The target was a peptidase inhibitor of family I36 from Streptosporangiales.

Target sequence: MAVLAMTGLSGPATATTATAAAWECPGGYVCFYGSQNGVDKICQTAVSGAFTCNGVRSLFNNGFAAPGLDHVDLYGPSGYYFGCFHYGWAEGRYNVATGLSINIARVQWRGECPAAATEADSRLTQVS

Starting nanobody, numbered sequentially along the chain: EVQLVESGGGLVQAGGSLRLSCVASGINEPIIGEAWYRQPPGNERDWVATIRFYDTHYADSVKGRFTVSRDNAKNTLYLQMNSLEPEDTATYYCWDFNRKIWGQGTLVTVSS

Modelled complex:
Amino acid sequence: MAVLAMTGLSGPATATTATAAAWECPGGYVCFYGSQNGVDKICQTAVSGAFTCNGVRSLFNNGFAAPGLDHVDLYGPSGYYFGCFHYGWAEGRYNVATGLSINIARVQWRGECPAAATEADSRLTQVS
Amino acid sequence: EVQLVESGGGLVQAGGSLRLSCVASGINEPIIGEAWYRQPPGNERDWVATIRFYDTHYADSVKGRFTVSRDNAKNTLYLQMNSLEPEDTATYYCWDFNRKIWGQGTLVTVSS
């Protein structure tokens, strides 16, 4: 089934080539987007460690249900802790508050989020 | 088609060591995360250890005795089992989280 390939549409204001569906993220990755609601993927990673992703307006942890290594801690450039983020479609999608963006500088895959770390930064809200 | 094949099981005395292997074949995308599970006779399948690249996590019952590792060049997952106890007797399975497939299992019997 061809999900995303649309080319050569005719008529005024026609859609261009197919773009990725909202929240596109390979299994096992956390993905970061330049617009709210999983639009405009700009970065992704499946490993812990330093990495650079600026201008994040939404994110999706599409990690596997992997005991001990399915949630992510996210950190900013100065070591600012954004919190611990759940995985999967139902709980793993988050928006940054309208008009704001965040920069991510480190990702750490981990187990279950402690209650105090879940949504620790008020700029981020889980999408329902 | 991706297949996982476990090997290295056998009979070992308590206190002994054993190394299990899980060879993945048919790989066309990177393996991101794998795990070992075990099913003791007459019981449910229990999680043992997870590996994601270099990060590892272990069930409390095996911490300090078992080590999971991976050789990416050979697409082989390992489980080094030391200080084995009769309670470690089980069929051991490898699991690929992304592809959601099991291997066929390898039997480990630990005698007292």

Nothing here was measured; all structures and binding effects are computational predictions.

## Step 1: F53G

We begin in the binder's CDR2, where Phe53 lay against the target's Ala46 and Val47. Upon F53G, the complex was predicted to form more readily, and this became the reference, our best design so far. Glycine only grazed Val47, but binder Ile32 now reached Ala46. Removing the ring may have let CDR1 settle closer.

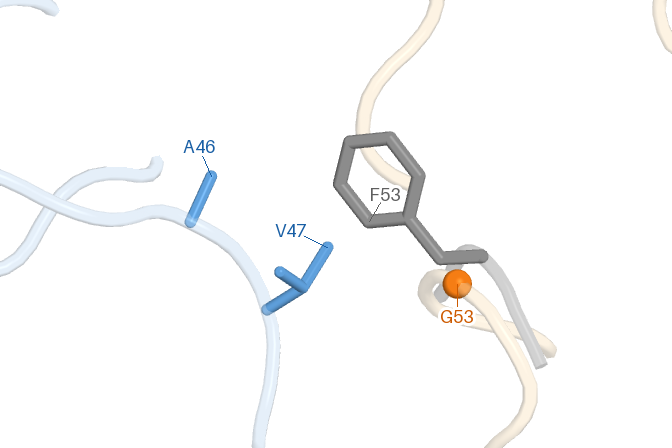
F53G, with the old side chain gray, the new residue orange, and target Ala46 and Val47 blue. Each close-up shows one of several predicted models, with close polar atoms joined by dashes; the text counts only contacts that most of the models share.

## Step 2: R52E

Next door, binder Arg52 hydrogen-bonded to the target backbone at Gly28, Ala46 and Leu69, and leaned on Trp109. With R52E applied, predicted binding was sharply reduced, so the reference stood. No reliable pose emerged, probably because glutamate cannot donate hydrogen bonds to backbone carbonyls.

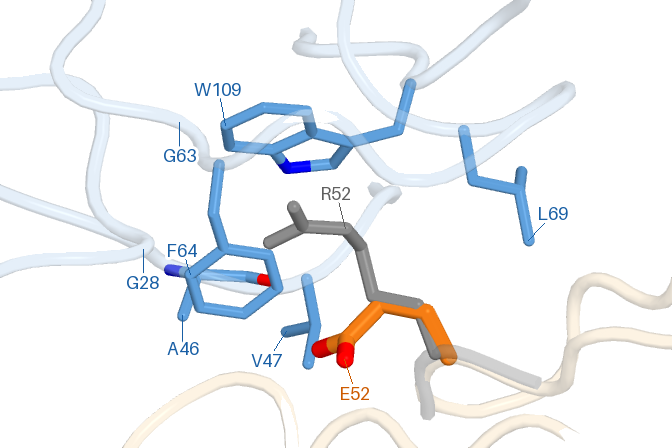
R52E overlaid on the earlier pose, near target Gly28, Ala46 and Leu69.

## Step 3: D55N+F97L

Binder Asp55 hydrogen-bonded to target Ser48 and touched Leu69, while Phe97 in CDR3 covered the target loop from Phe64 to Pro67. What this pair produced was much weaker modelled binding, and it was dropped. The binder could not be placed with confidence. Losing either the charge or the ring could have been responsible.

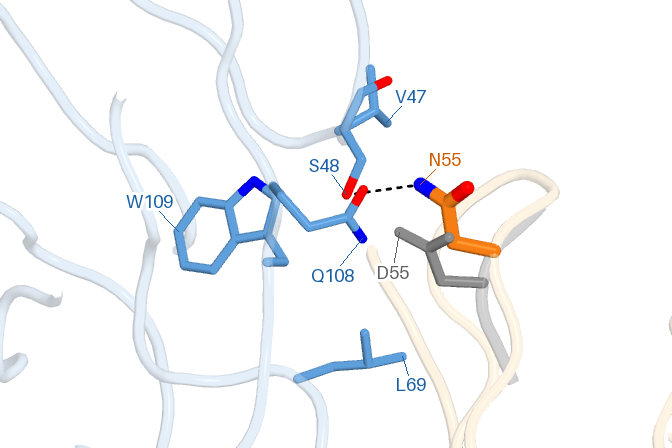
D55N beside target Ser48, Leu69 and Gln108.

## Step 4: I32M+G53L+N98L

On the target, Tyr29, Ala46 and Phe64 met the binder's Ile32, Val47 brushed its Gly53, and Phe64 also met its Asn98. The prediction was strongly unfavorable, leaving the reference in place. Leu98 kept Phe64, and Leu53 covered Ala46 and Val47, but Met32 lost Ala46. That reversed the first step's exchange, hinting that bulk at 53 competes with CDR1.

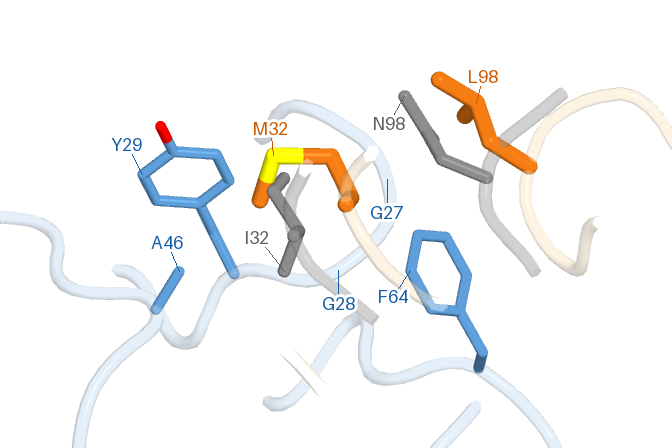
I32M+N98L with target Tyr29, Ala46 and Phe64.

## Step 5: R52H+N98Q

Binder Arg52 bonded to the target backbone, and Asn98 rested on target Phe64. With these replacements, the binder's computed hold tightened, giving a new reference. His52 kept the bonds to Gly28 and Ala46, lost that to Leu69, and added packing against Gly28 and Phe64. Gln98 stayed on Phe64, and binder Tyr54 reached target Val47. The added packing may have helped, though neither replacement can be credited alone.

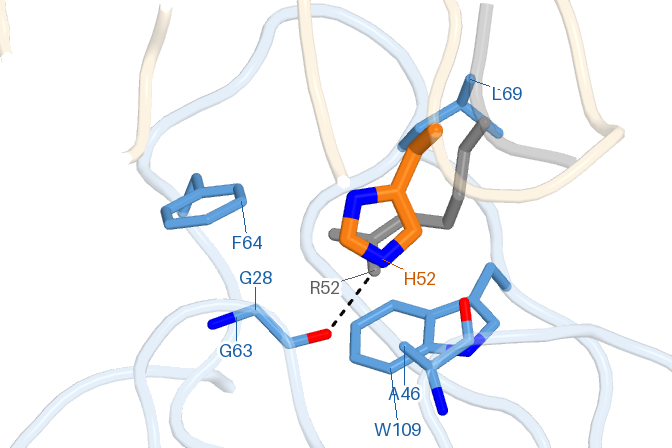
R52H among target Gly28, Ala46, Phe64 and Trp109.

## Step 6: I51F+H52D+F97M

Binder Ile51 skimmed target Leu69, His52 bonded to Gly28 and Ala46, and Phe97 covered Phe64, Ala66 and Pro67. Upon their replacement, the modelled complex formed far less readily, and the variant was discarded. Its pose was uncertain. As with glutamate, an acid at 52 plausibly repelled the target's carbonyls.

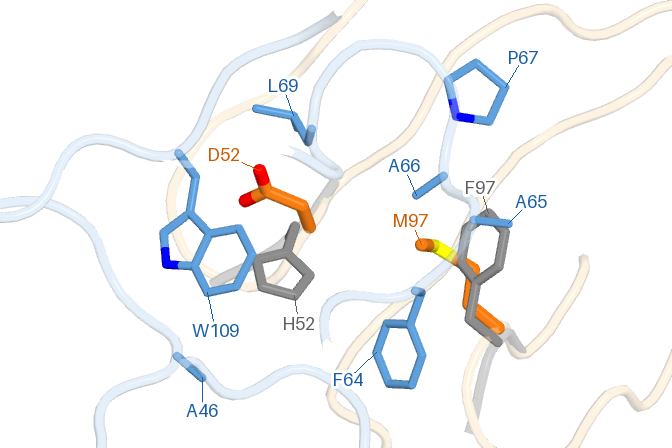
H52D+F97M overlaid on the earlier pose, near target Ala46, Phe64 and Pro67.

## Step 7: H52R+H57F+F97Y

Besides His52 on the target backbone and Phe97 on its Phe64 loop, this step involved binder His57, which touched target Gly68 and Leu69. With all three replaced, expected binding was reduced, and the reference stayed. Arg52 regained the Leu69 bond, Phe57 reached Pro67, and binder Asp55 bonded to target Gln108. However, the binder's Tyr97, Ile32 and Tyr54 lost Pro67, Gly28 and Val47 respectively, which perhaps outweighed those gains.

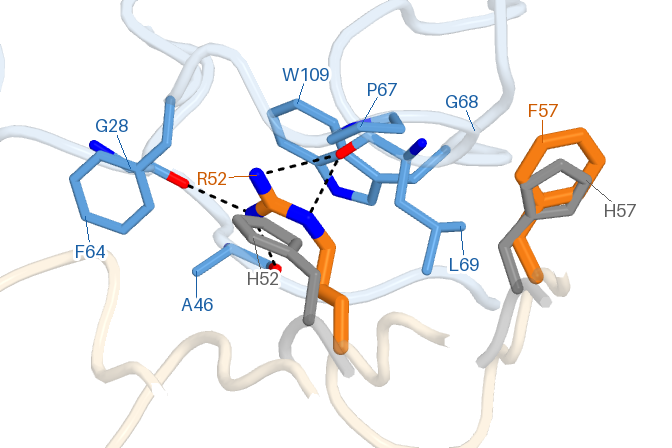
H52R+H57F with target Pro67, Gly68, Leu69 and Trp109.

## Step 8: G33A+H52R

Gly33 in the binder's CDR1 hardly reached target Phe64, while His52 bonded to Gly28 and Ala46. What this pair produced was essentially unaltered predicted binding, so it was not adopted. Ala33 still only grazed Phe64. Arg52 added the Leu69 bond while binder Tyr54 left Val47, possibly an even trade.

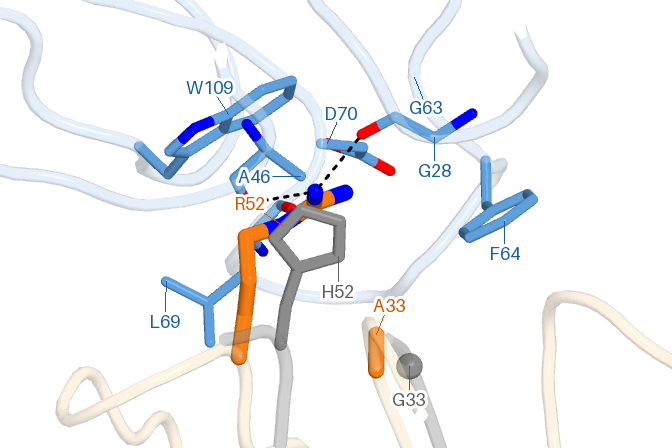
G33A+H52R near target Gly28, Phe64 and Leu69.

## Step 9: G33D

Here binder Gly33, at the edge of target Phe64, was replaced alone. The computed effect was highly unfavorable, and glycine stayed. No dependable pose was found. The likely difficulty was burying a charge beside an aromatic ring.

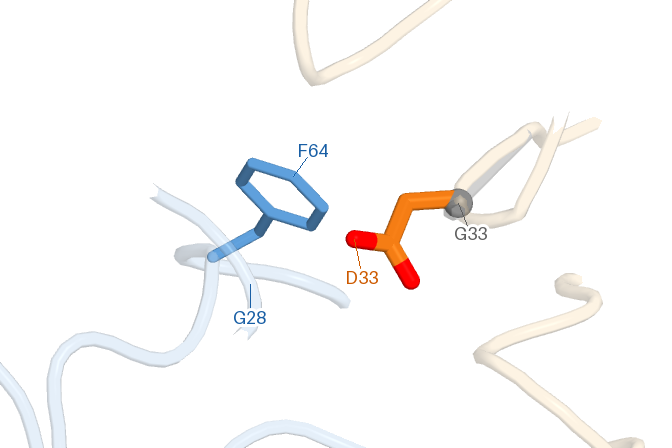
G33D overlaid on the earlier pose, beside target Gly28 and Phe64.

## Step 10: G33V+H52R+Q98G

All three binder residues bordered target Phe64: Gly33 faintly, His52 and Gln98 more fully. With these replacements, the predicted hold tightened, and this became the reference. Val33 nestled against Phe64 and Ala66, Arg52 restored the Leu69 bond, and Gly98 nearly let go of Phe64. Binder Tyr54 and His57 lost Val47 and Leu69 respectively. Since arginine brought no gain alongside Ala33, valine's nonpolar packing is an attractive explanation, though Gly98 may have contributed.

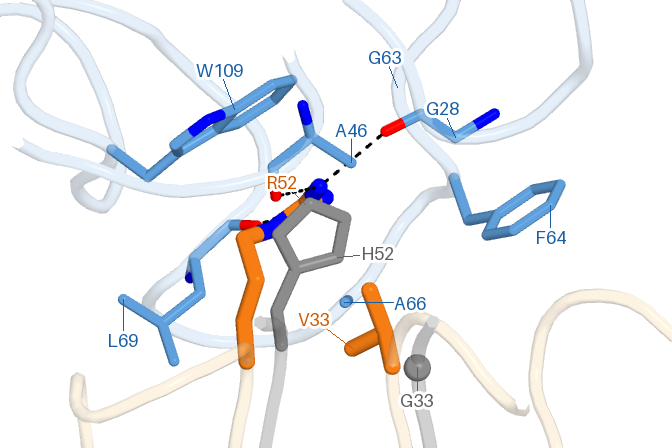
G33V+H52R with target Phe64, Ala66, Leu69 and Trp109.

## Step 11: H57Y+F97M+G98A

Binder His57 now touched target Gly68, Phe97 spanned Phe64 through Pro67, and Gly98 skimmed Phe64. Upon these replacements, the complex was expected to form much less readily, so none was kept. Tyr57 added Pro67 and Leu69, and Ala98 met Phe64, but Met97 retained only Ala66 and binder Val33 lost Phe64. A flexible chain seemingly could not cover this loop as the flat ring had.

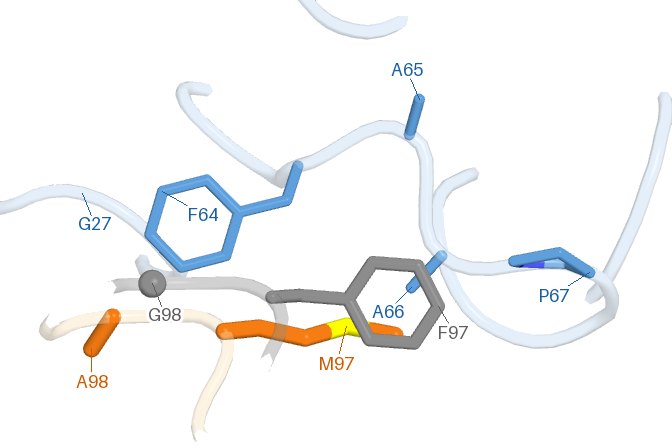
F97M+G98A along target Phe64, Ala65, Ala66 and Pro67.

## Step 12: T50I+D55T+F97E

Binder Thr50 hydrogen-bonded to the target's Pro67 backbone and Asp55 to its Ser48, while Phe97 lay across the Phe64 loop. With this set applied, modelled binding fell steeply, and the reference remained. There was no trustworthy pose to inspect. Isoleucine lacks threonine's hydroxyl, and glutamate suits a nonpolar loop poorly, so either could have hurt.

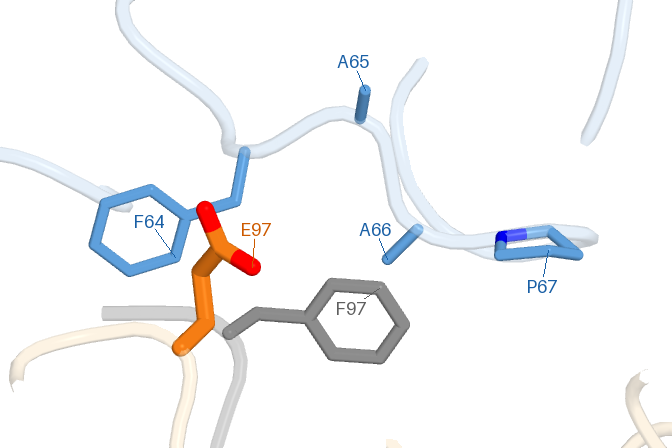
F97E overlaid on the earlier pose, against target Phe64 through Pro67.

## Step 13: R52I+H57W+G98R

Binder Arg52 bonded to the target backbone, His57 met Gly68, and Gly98 brushed Phe64. What these replacements produced was far weaker computed binding, and they were set aside. The binder's placement was unresolved. Losing the hydrogen-bond donor at 52 is one plausible cause, and crowding by two larger side chains is another.

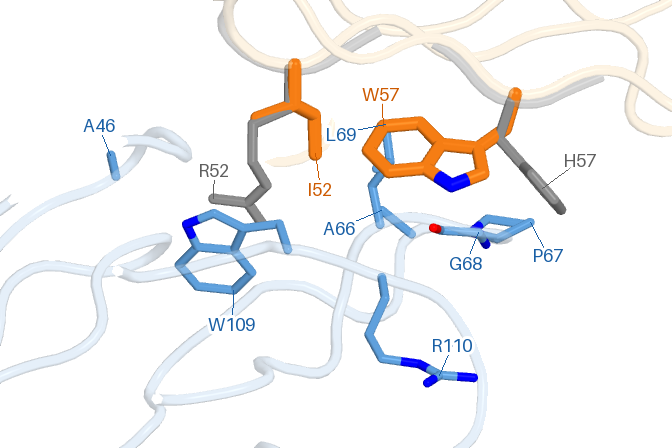
R52I+H57W overlaid on the earlier pose, near target Gly68, Leu69 and Trp109.

## Step 14: I32Y+V33I+T56I

Binder Ile32 touched target Gly28, Tyr29, Ala46 and Phe64; Val33 touched Phe64 and Ala66; Thr56 grazed Leu69. The prediction was unfavorable, and the reference held. Tyr32 found no lasting contact, Ile33 exchanged Ala66 for Gly28, and Ile56 stayed peripheral. Binder Ile31 reached Ala46 and His57 regained Leu69, apparently too little to make up for Ile32.

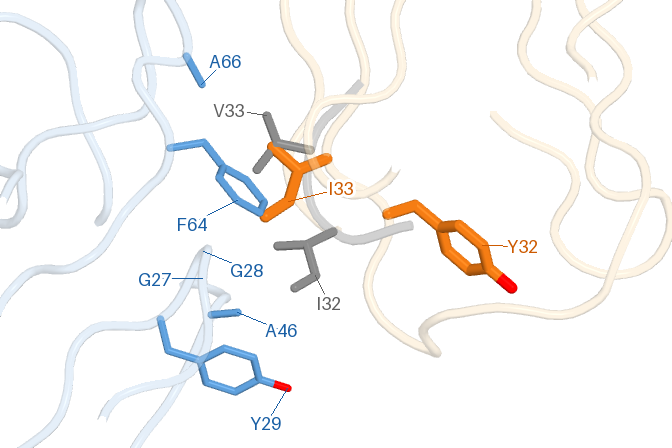
I32Y+V33I beside target Gly28, Tyr29, Ala46 and Phe64.

## Step 15: V33K+R52E+D55P

Binder Val33 sat against target Phe64 and Ala66, Arg52 bonded to the backbone, and Asp55 bonded to Ser48. With these replacements, the modelled hold loosened greatly, and nothing was carried forward. No convincing pose remained. R52E had done that alone, so we learn little about the other two.

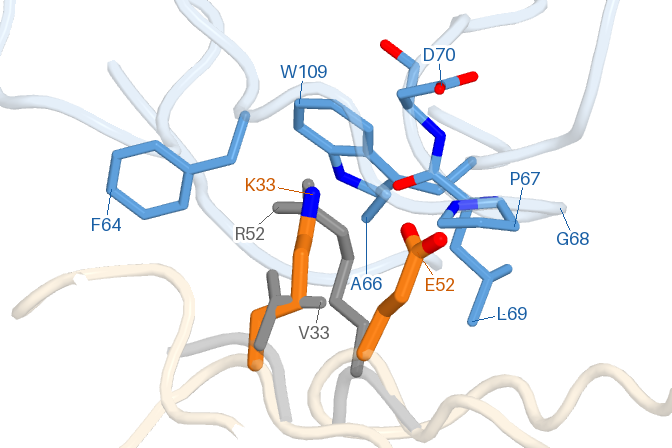
V33K+R52E overlaid on the earlier pose, near target Phe64, Ala66 and Leu69.

## Step 16: T50S+R52K

Both binder residues bonded to the target backbone: Thr50 at Pro67, and Arg52 at Gly28, Ala46 and Leu69. Upon T50S+R52K, the predicted complex formed less readily, and the reference was retained. Ser50 lost its bond, Lys52 lost the one to Leu69, and binder Ile32 slipped off target Tyr29. Threonine's methyl may have oriented its hydroxyl, and lysine offers a narrower spread of donors than arginine.

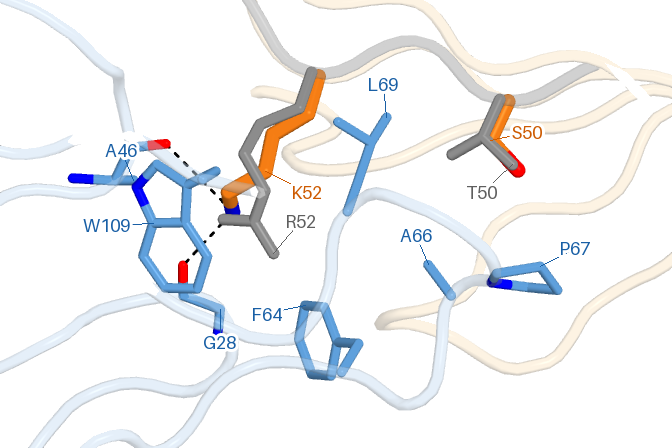
T50S+R52K with target Gly28, Ala46, Pro67 and Leu69.

## Step 17: V33W+G53Y+G98L

Binder Val33 rested on target Phe64 and Ala66, while Gly53 and Gly98 skirted Val47 and Phe64 respectively. With these replacements applied, expected binding was greatly reduced, and they were rejected. No pose was well defined, perhaps because the added bulk kept the surfaces apart.

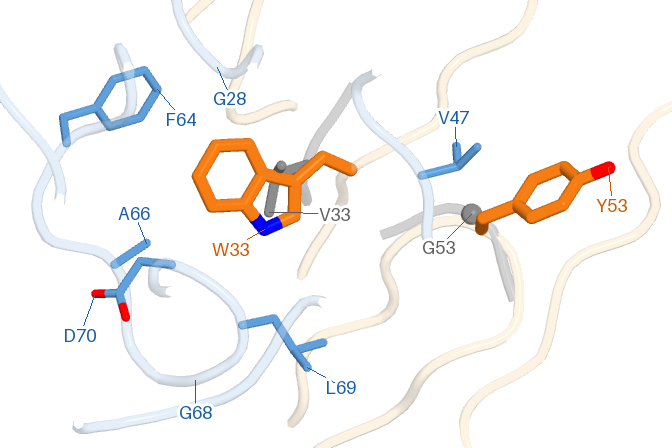
V33W+G53Y near target Val47, Phe64 and Ala66.

## What this target wants

The best design came from step 10. It carried G33V+F53G+N98G and was predicted to bind far better than the start, in a confidently modelled pose.

Final sequence: EVQLVESGGGLVQAGGSLRLSCVASGINEPIIVEAWYRQPPGNERDWVATIRGYDTHYADSVKGRFTVSRDNAKNTLYLQMNSLEPEDTATYYCWDFGRKIWGQGTLVTVSS

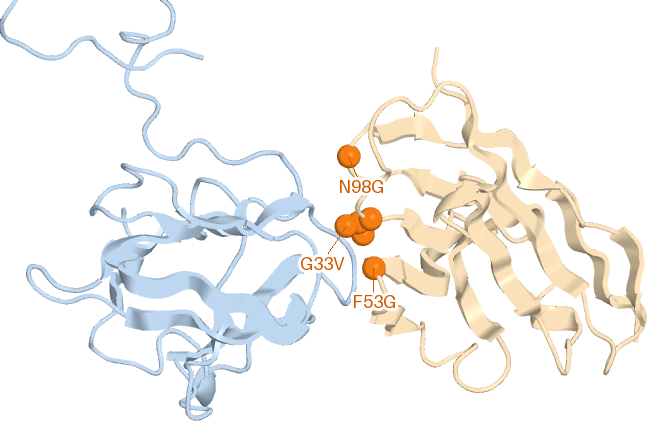
The final complex, with the target pale blue, the binder pale orange, and side chains that differ from the start as orange spheres.

The predictions favored nonpolar cover around target Phe64: isoleucine at binder position 32, valine at 33 and phenylalanine at 97, with framework Trp47 against target Pro67. They also favored hydrogen bonds from CDR2, with arginine or histidine at 52 and threonine at 50 engaging the target backbone. Binder Asp55 on target Ser48 and His57 on Gly68 completed the interface, though neither was varied alone.

Glycine was preferred at binder position 53 and, less certainly, at 98. The clearest things to avoid were acids at 33 and 52. Combined replacements also argued, more tentatively, against large rings at 32 and 33 and against giving up Phe97.